User: The target is an alanyl-tRNA synthetase class IIc N-terminal domain-containing protein from Actinomyces.

Target sequence: MNAKDLPPTDLLYNDDPYAAECEASVIAASGDDLVLDRTVFYPEGGGQAADSGTLNGIPVHRLERVTISERSTPEGIPIPLESTVVHTVPDHGLVAGDRAHLVLDWERSRSPAAGLTCGA

Starting minibinder: GPTLRELRRKYRRYFRRIEVEYHGKGRPELRLILRSGSTVTAESVRNMDDVDRKLRMIARILEAAQ

Co-folded model of the target and the binder:
Amino acid sequence: MNAKDLPPTDLLYNDDPYAAECEASVIAASGDDLVLDRTVFYPEGGGQAADSGTLNGIPVHRLERVTISERSTPEGIPIPLESTVVHTVPDHGLVAGDRAHLVLDWERSRSPAAGLTCGA
Amino acid sequence: GPTLRELRRKYRRYFRRIEVEYHGKGRPELRLILRSGSTVTAESVRNMDDVDRKLRMIARILEAAQ
Repeated sequence: MNAKDLPPTDLLYNDDPYAAECEASVIAASGDDLVLDRTVFYPEGGGQAADSGTLNGIPVHRLERVTISERSTPEGIPIPLESTVVHTVPDHGLVAGDRAHLVLDWERSRSPAAGLTCGA
Repeated sequence: GPTLRELRRKYRRYFRRIEVEYHGKGRPELRLILRSGSTVTAESVRNMDDVDRKLRMIARILEAAQ
């Protein structure tokens, strides 16, 4: 209970795979690393390259997923599998509580490694 | 680069357990048990410097999330 856990990121591509932008709130900021409450970016993982795009017009340098495979509430009830997505954005200038605008670069994000090139 | 024993000591205040595990894809994963008891996984570590970087990233986010 009193020890810290990772904040979850709502993965919008699970709900709308064609979402190309969103607004998000910064949950945690440390150096160039940001955790947001939501994201349109698919992080690196599973042998696939991460999406490309911008945060407040700044190119996102790295997207990393940290998957929470198990946690429980103080009541002992299991919580569903969650992810934290860390956005590395050089010189973003943001702090927790700030808003960020995310824009997906579809052209770069549709690499052959991603495996999906669907008609709009 | 650093050894896993050194990294376990370096980051002990954040993690109950630090393991590097293979899952059949050629690159191992970083598997952690946080001080909260939560189990977390970070993918695709290449070497111990990469493990150190990911541990530092996670530790710093844990600090910042409060």

All structures and binding effects here come from computation, not measurement. What does I61V/A64E do?

Advisor: Predicted affinity is lower. Binder Ile61 originally rests on target Leu6 and Val35, while Ala64 grazes Ala28 and Ala29. The mutant docks differently, with Val61 against target Arg71, Thr73 and Ile79, and Glu64 pairing with Arg71. A smaller hydrophobic anchor and a new charge may together displace the helix.

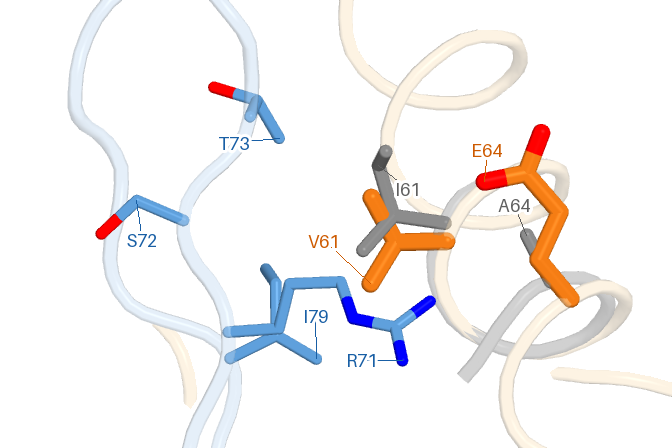
I61V/A64E near target Arg71, Thr73 and Ile79, with the old binder overlaid on the new pose (old side chains gray, new orange, target blue). Only one of the repeated predictions is pictured each time, with dashes for its possible hydrogen bonds; a bond that most other predictions lack is treated as absent in the text.

User: What about S38K/M57Y?

Advisor: Predicted binding is much weaker. In the parent sequence, Ser38 hydrogen-bonds to target Asp5, and Met57 lies against target Glu64 and Val86. The mutant has no reliable pose, perhaps because both new side chains are too bulky.

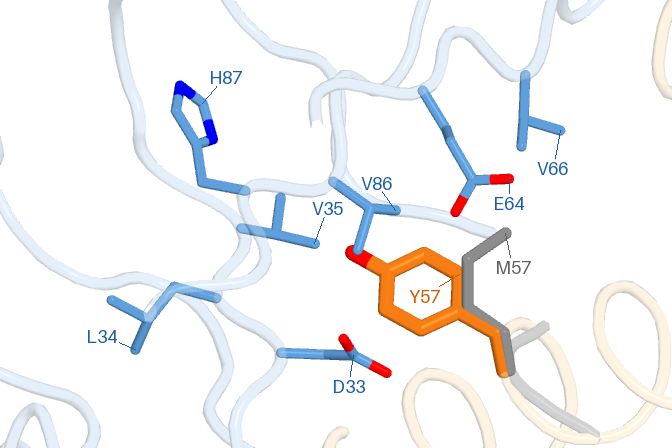
M57Y overlaid on the earlier pose, near target Val35, Glu64 and Val86.

User: And S38M/I61Y?

Advisor: Predicted affinity falls sharply, and the docking is uncertain. Methionine lacks the hydroxyl that binder Ser38 offers target Asp5, and Tyr61 may crowd target Leu6 and Val35. Either could be responsible.

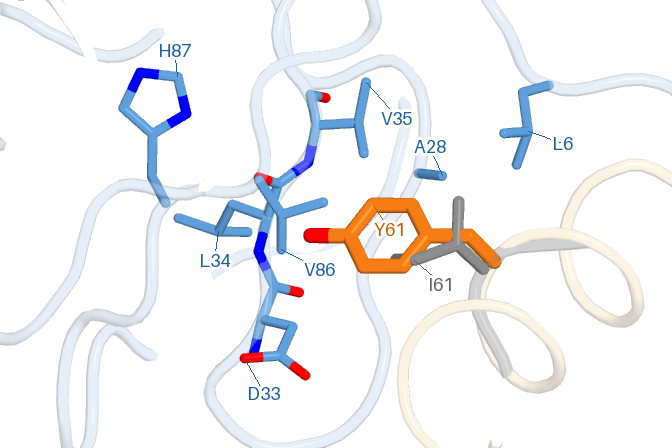
I61Y overlaid on the earlier pose, near target Leu6 and Val35.

User: How does R60K/L62G fare?

Advisor: Predicted binding is greatly reduced, with no dependable pose. Binder Arg60 only brushes target Ser30, whereas Leu62 covers Asp5 and Leu6. Glycine removes that side chain and tends to loosen helices, making it the likelier cause.

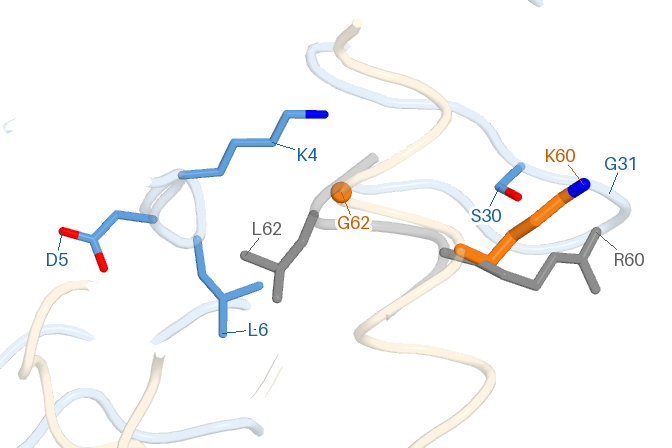
R60K/L62G overlaid on the earlier pose, near target Asp5, Leu6 and Ser30.

User: What happens with M57Y/A64Y?

Advisor: Predicted affinity is far lower. As in the other Tyr57 mutant, no convincing complex forms. A rigid ring may not fit where the binder's flexible Met57 meets target Glu64 and Val86, though Tyr64 could also contribute.

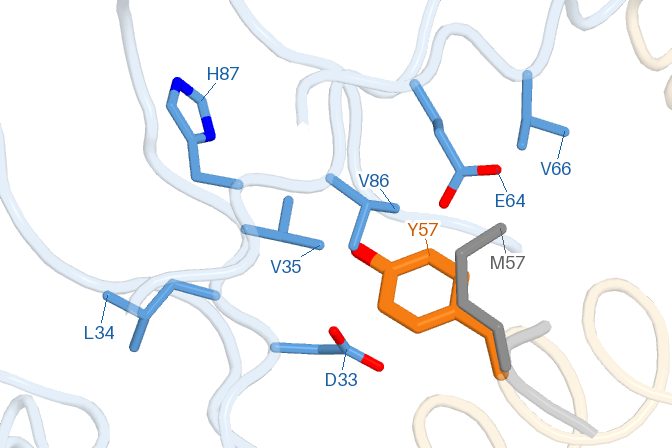
M57Y overlaid on the earlier pose, beside target Glu64 and Val86.

User: What does T39S/S44N do?

Advisor: Predicted binding is much stronger, and this mutant becomes the parent sequence. On the binder's third strand, Ser39 keeps a backbone hydrogen bond to target Ser69 but loses threonine's bond to Glu70. In the following loop, Asn44 just reaches target Glu44, where serine had no steady contact. These changes don't explain so large a gain.

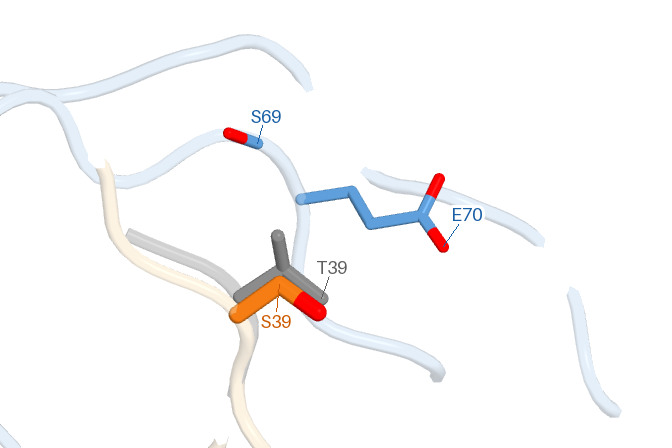
T39S beside target Ser69 and Glu70.

User: And R53Q/L62M?

Advisor: Predicted affinity drops steeply. Binder Arg53 forms a salt bridge with target Glu64, despite nearby Arg62, and binder Leu62 sits on Lys4, Asp5 and Leu6. The mutant adopts another pose, where Gln53 has no lasting partner and Met62 skims target Ile79 and Leu81.

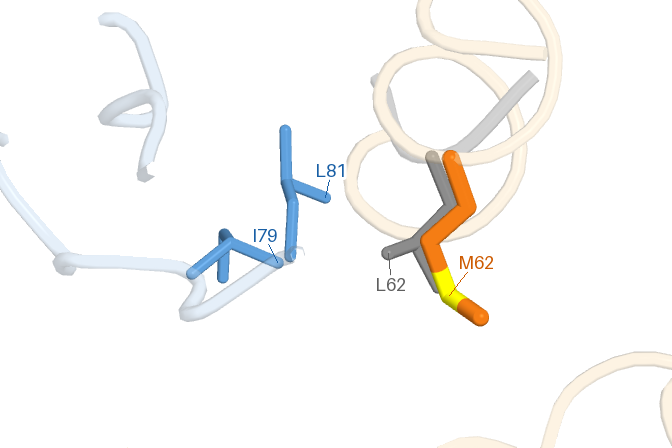
L62M near target Ile79 and Leu81, with the old binder overlaid on the new pose.

User: How about R60K/A64Y?

Advisor: Predicted binding is far weaker. Two marginal helix positions now make firmer contact, Lys60 with target Ser30 and Tyr64 with Ala28 and Ala96. However, binder Val40 leaves target Val66, Met57 leaves Glu64, and Glu43 loses its hydrogen bond to Gly46. Bulk at the edge may pry the center apart.

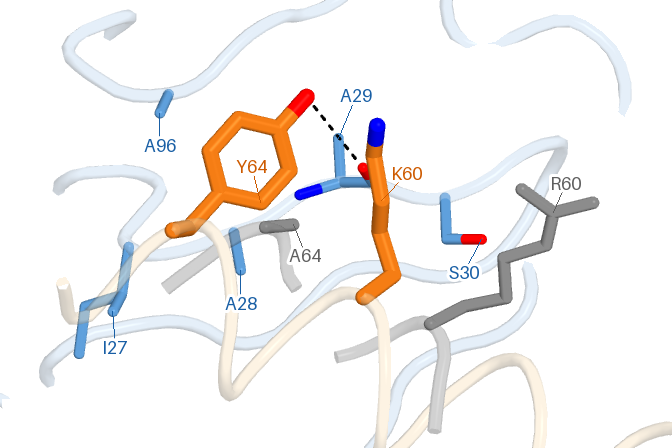
R60K/A64Y near target Ala28, Ser30 and Ala96.

User: What comes of R60Y/A64I?

Advisor: Predicted affinity is again much lower. Binder Tyr60 spreads over target Ala28 to Ser30 and hydrogen-bonds to the Ala29 backbone, while Ile64 meets Ala28. The same Val40 and Met57 contacts disappear, suggesting that this edge is a poor trade for the center.

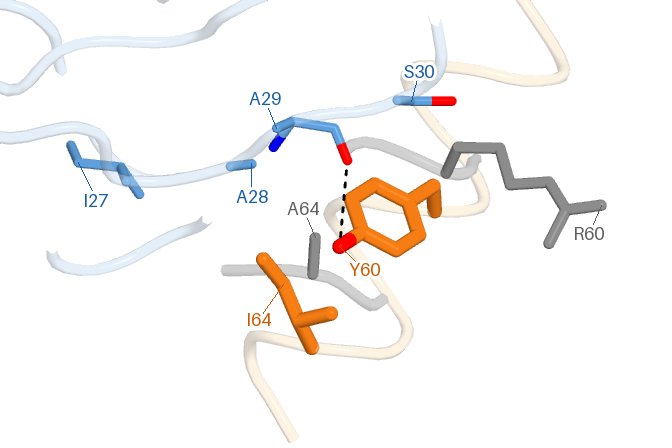
R60Y/A64I near target Ala28, Ala29 and Ser30.

User: What about T41I/A65I?

Advisor: Predicted binding is improved, making this the new parent sequence. Binder Ile41 retains the backbone pairing with target Thr67 and adds contact with Glu70. At the helix end, Ile65 offers target Pro7 more hydrophobic surface than alanine does, which may help. Binder Ile61 also reaches target Val86, and Leu62 gains a backbone hydrogen bond to Lys4.

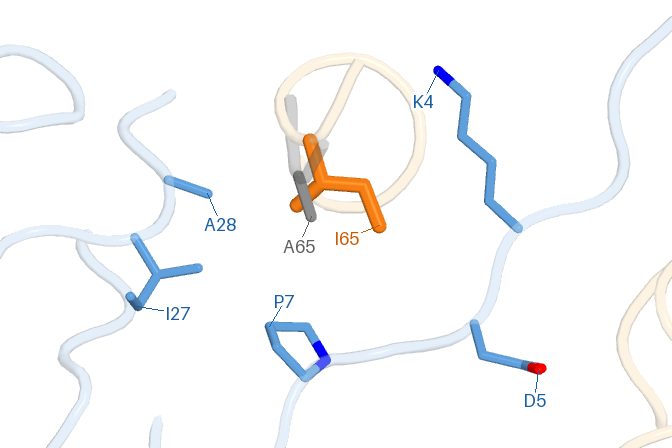
A65I near target Lys4, Asp5 and Pro7.

User: And S36N/I41T?

Advisor: Predicted binding is essentially unchanged, so the parent sequence stays. Binder Asn36 preserves serine's hydrogen bond to target Asp5 and adds one to the Ala3 backbone. Thr41 still pairs with target Thr67 but no longer rests on Glu70, which binder Arg31 now engages. Binder Leu62 loses target Lys4 and Asp5. Either Ile41 matters little or the gains offset the losses.

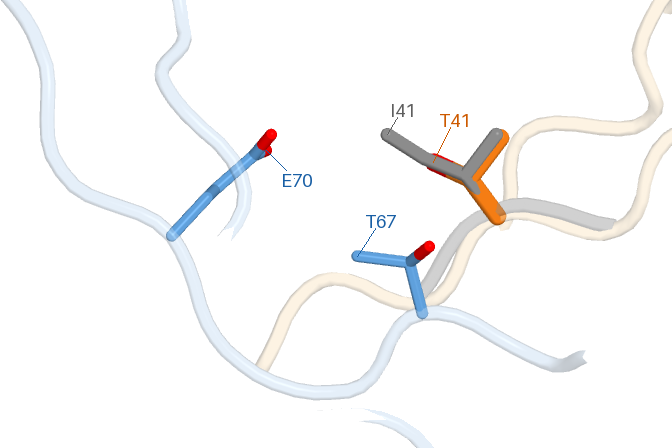
I41T beside target Thr67 and Glu70.

User: How does L34V/S36E fare?

Advisor: Predicted affinity is far lower, with no trustworthy pose. Binder Leu34 lightly touches target Lys4 to Leu6. Glu36 replaces a hydrogen-bond donor to target Asp5 with a like charge, so repulsion is plausible.

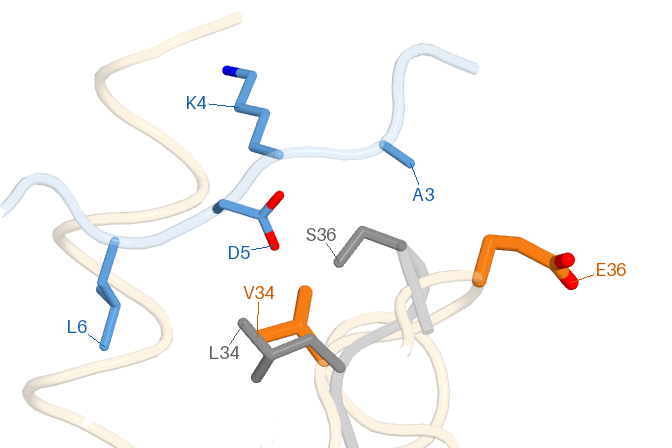
L34V/S36E overlaid on the earlier pose, near target Ala3 to Leu6.

User: What does L34K/A64E do?

Advisor: It greatly reduces predicted binding and leaves the pose unresolved. Binder Leu34 and Ala64 hardly touch the target, so lost contacts explain little. Charges may be unwelcome near target Leu6 and Ala28, or Leu34 may support the binder's fold.

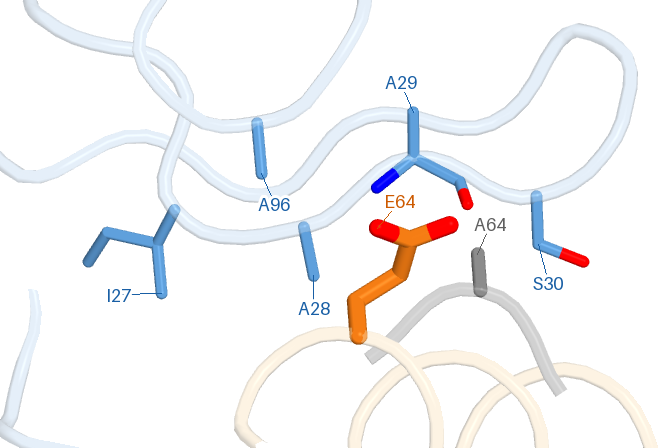
A64E near target Ala28, Ala29 and Ser30.

User: And M57I/I65H?

Advisor: Predicted binding is much weaker. The pose shifts: binder Ile57 keeps target Val86 but trades Glu64 for Ala28 to Ser30, Asp33 and Val35, while His65 touches Asp5 as well as Pro7. Binder Val40 and Ile58 both leave target Val66, and Ile61 leaves Val86. Losing this hydrophobic packing probably outweighs the additions.

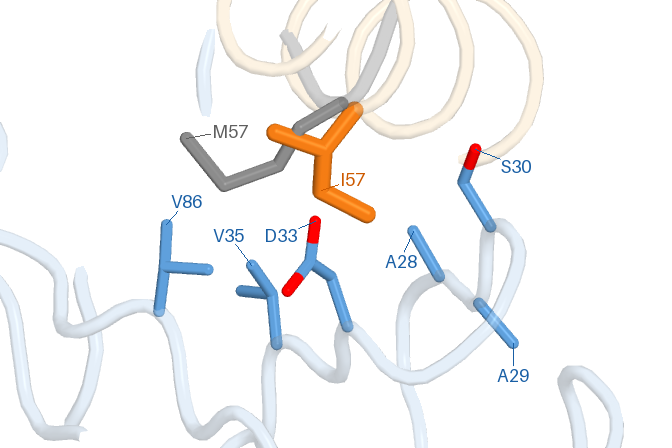
M57I near target Asp33, Val35 and Val86, with the old binder overlaid on the new pose.

User: What happens with E43H/R53N?

Advisor: Predicted affinity is about level, and neither replacement is kept. Binder His43 exchanges glutamate's hydrogen bond to the target Gly46 backbone for one to Thr67, and leans on Arg65. Asn53 gives up both the attraction to target Glu64 and the repulsion from Arg62. That salt bridge thus seems dispensable, at least alongside His43.

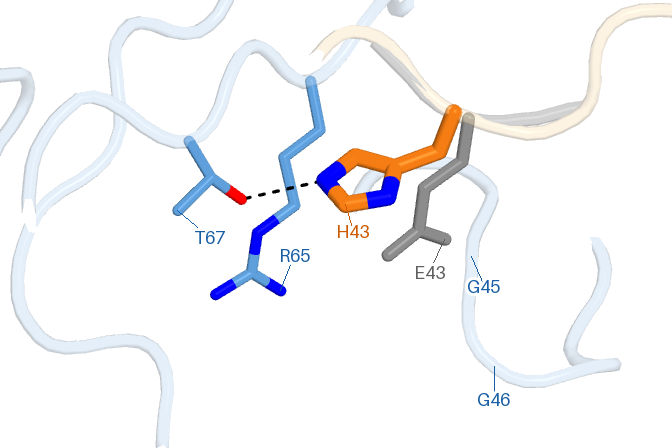
E43H near target Gly46, Arg65 and Thr67.

User: How about R46A/I58R?

Advisor: Predicted binding weakens drastically, and no reliable pose emerges. Ala46 cannot form the binder's salt bridge to target Glu44. Arg58 puts a charge where isoleucine nestles against target Leu6 and Val66, probably the costlier change.

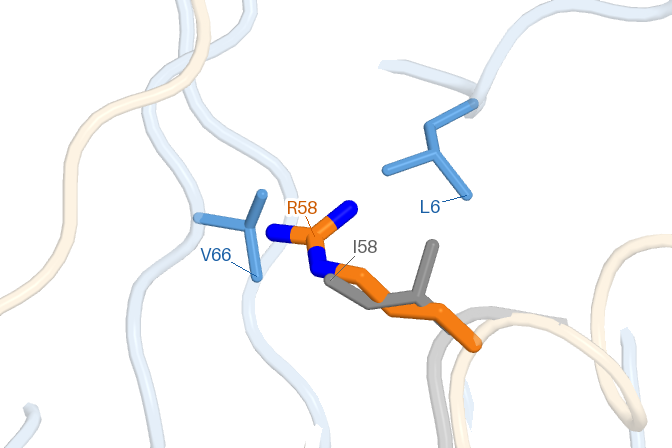
I58R overlaid on the earlier pose, near target Leu6 and Val66.

User: And A42P/K54V?

Advisor: Predicted affinity is much lower, and the placement is uncertain. Binder Ala42 only grazes target Arg65, but proline could distort the strand that pairs with Thr67. Val54 also forfeits lysine's salt bridge to target Glu64.

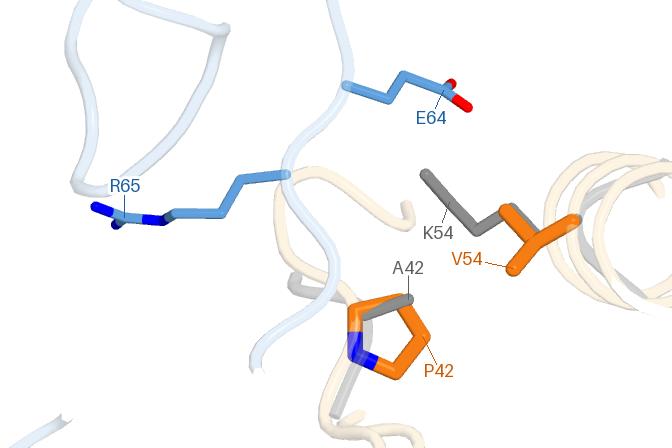
A42P/K54V overlaid on the earlier pose, near target Glu64 and Arg65.

User: What does R53Q/R60E do?

Advisor: Predicted binding is far weaker, with no credible pose. Since the Asn53 mutant holds level, losing the salt bridge to target Glu64 seems an incomplete explanation. Charge reversal at binder position 60, near target Ser30, may matter, but both Gln53 mutants fare badly, so the cause remains open.

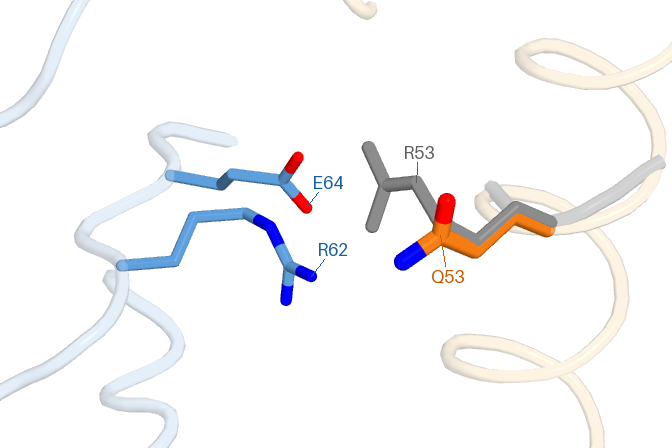
R53Q overlaid on the earlier pose, near target Arg62 and Glu64.

User: Which design comes out best, and what does this target want?

Advisor: The best carries T39S/T41I/S44N/A65I, with a confidently modelled interface and far stronger predicted binding than the start.

Final sequence: GPTLRELRRKYRRYFRRIEVEYHGKGRPELRLILRSGSSVIAENVRNMDDVDRKLRMIARILEAIQ

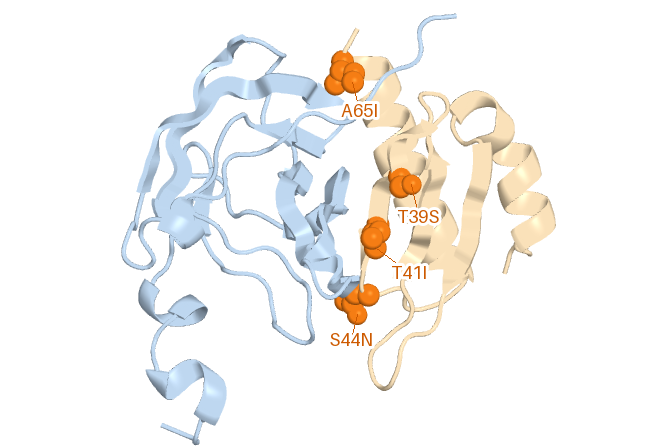
The final complex, with the target pale blue, the binder pale orange and side chains that differ from the start as orange spheres.

The predictions favor a hydrophobic center: binder Val40, Met57, Ile58, Ile61 and Leu62 covering target Leu6, Val35, Val66, Ile68 and Val86, with Ile65 on Pro7. Beside it, they favor an intact binder strand pairing through position 41 with target Thr67, and Ser39 together with Asn44, the combination behind the largest gain.

Around the rim, the preferred side chains are polar: small hydrogen-bond donors at binder positions 36 and 38 for target Asp5, Asn44 and Arg46 for target Glu44, and Lys54 for target Glu64.

They disfavor aromatic rings at binder positions 57 and 61, charge at 58, acid at 36, proline at 42, glycine at 62, and added bulk at 60 and 64. Every mutant carries two replacements, so these individual preferences are inferences. Extra contacts at the edge bring no predicted benefit when the central packing gives way.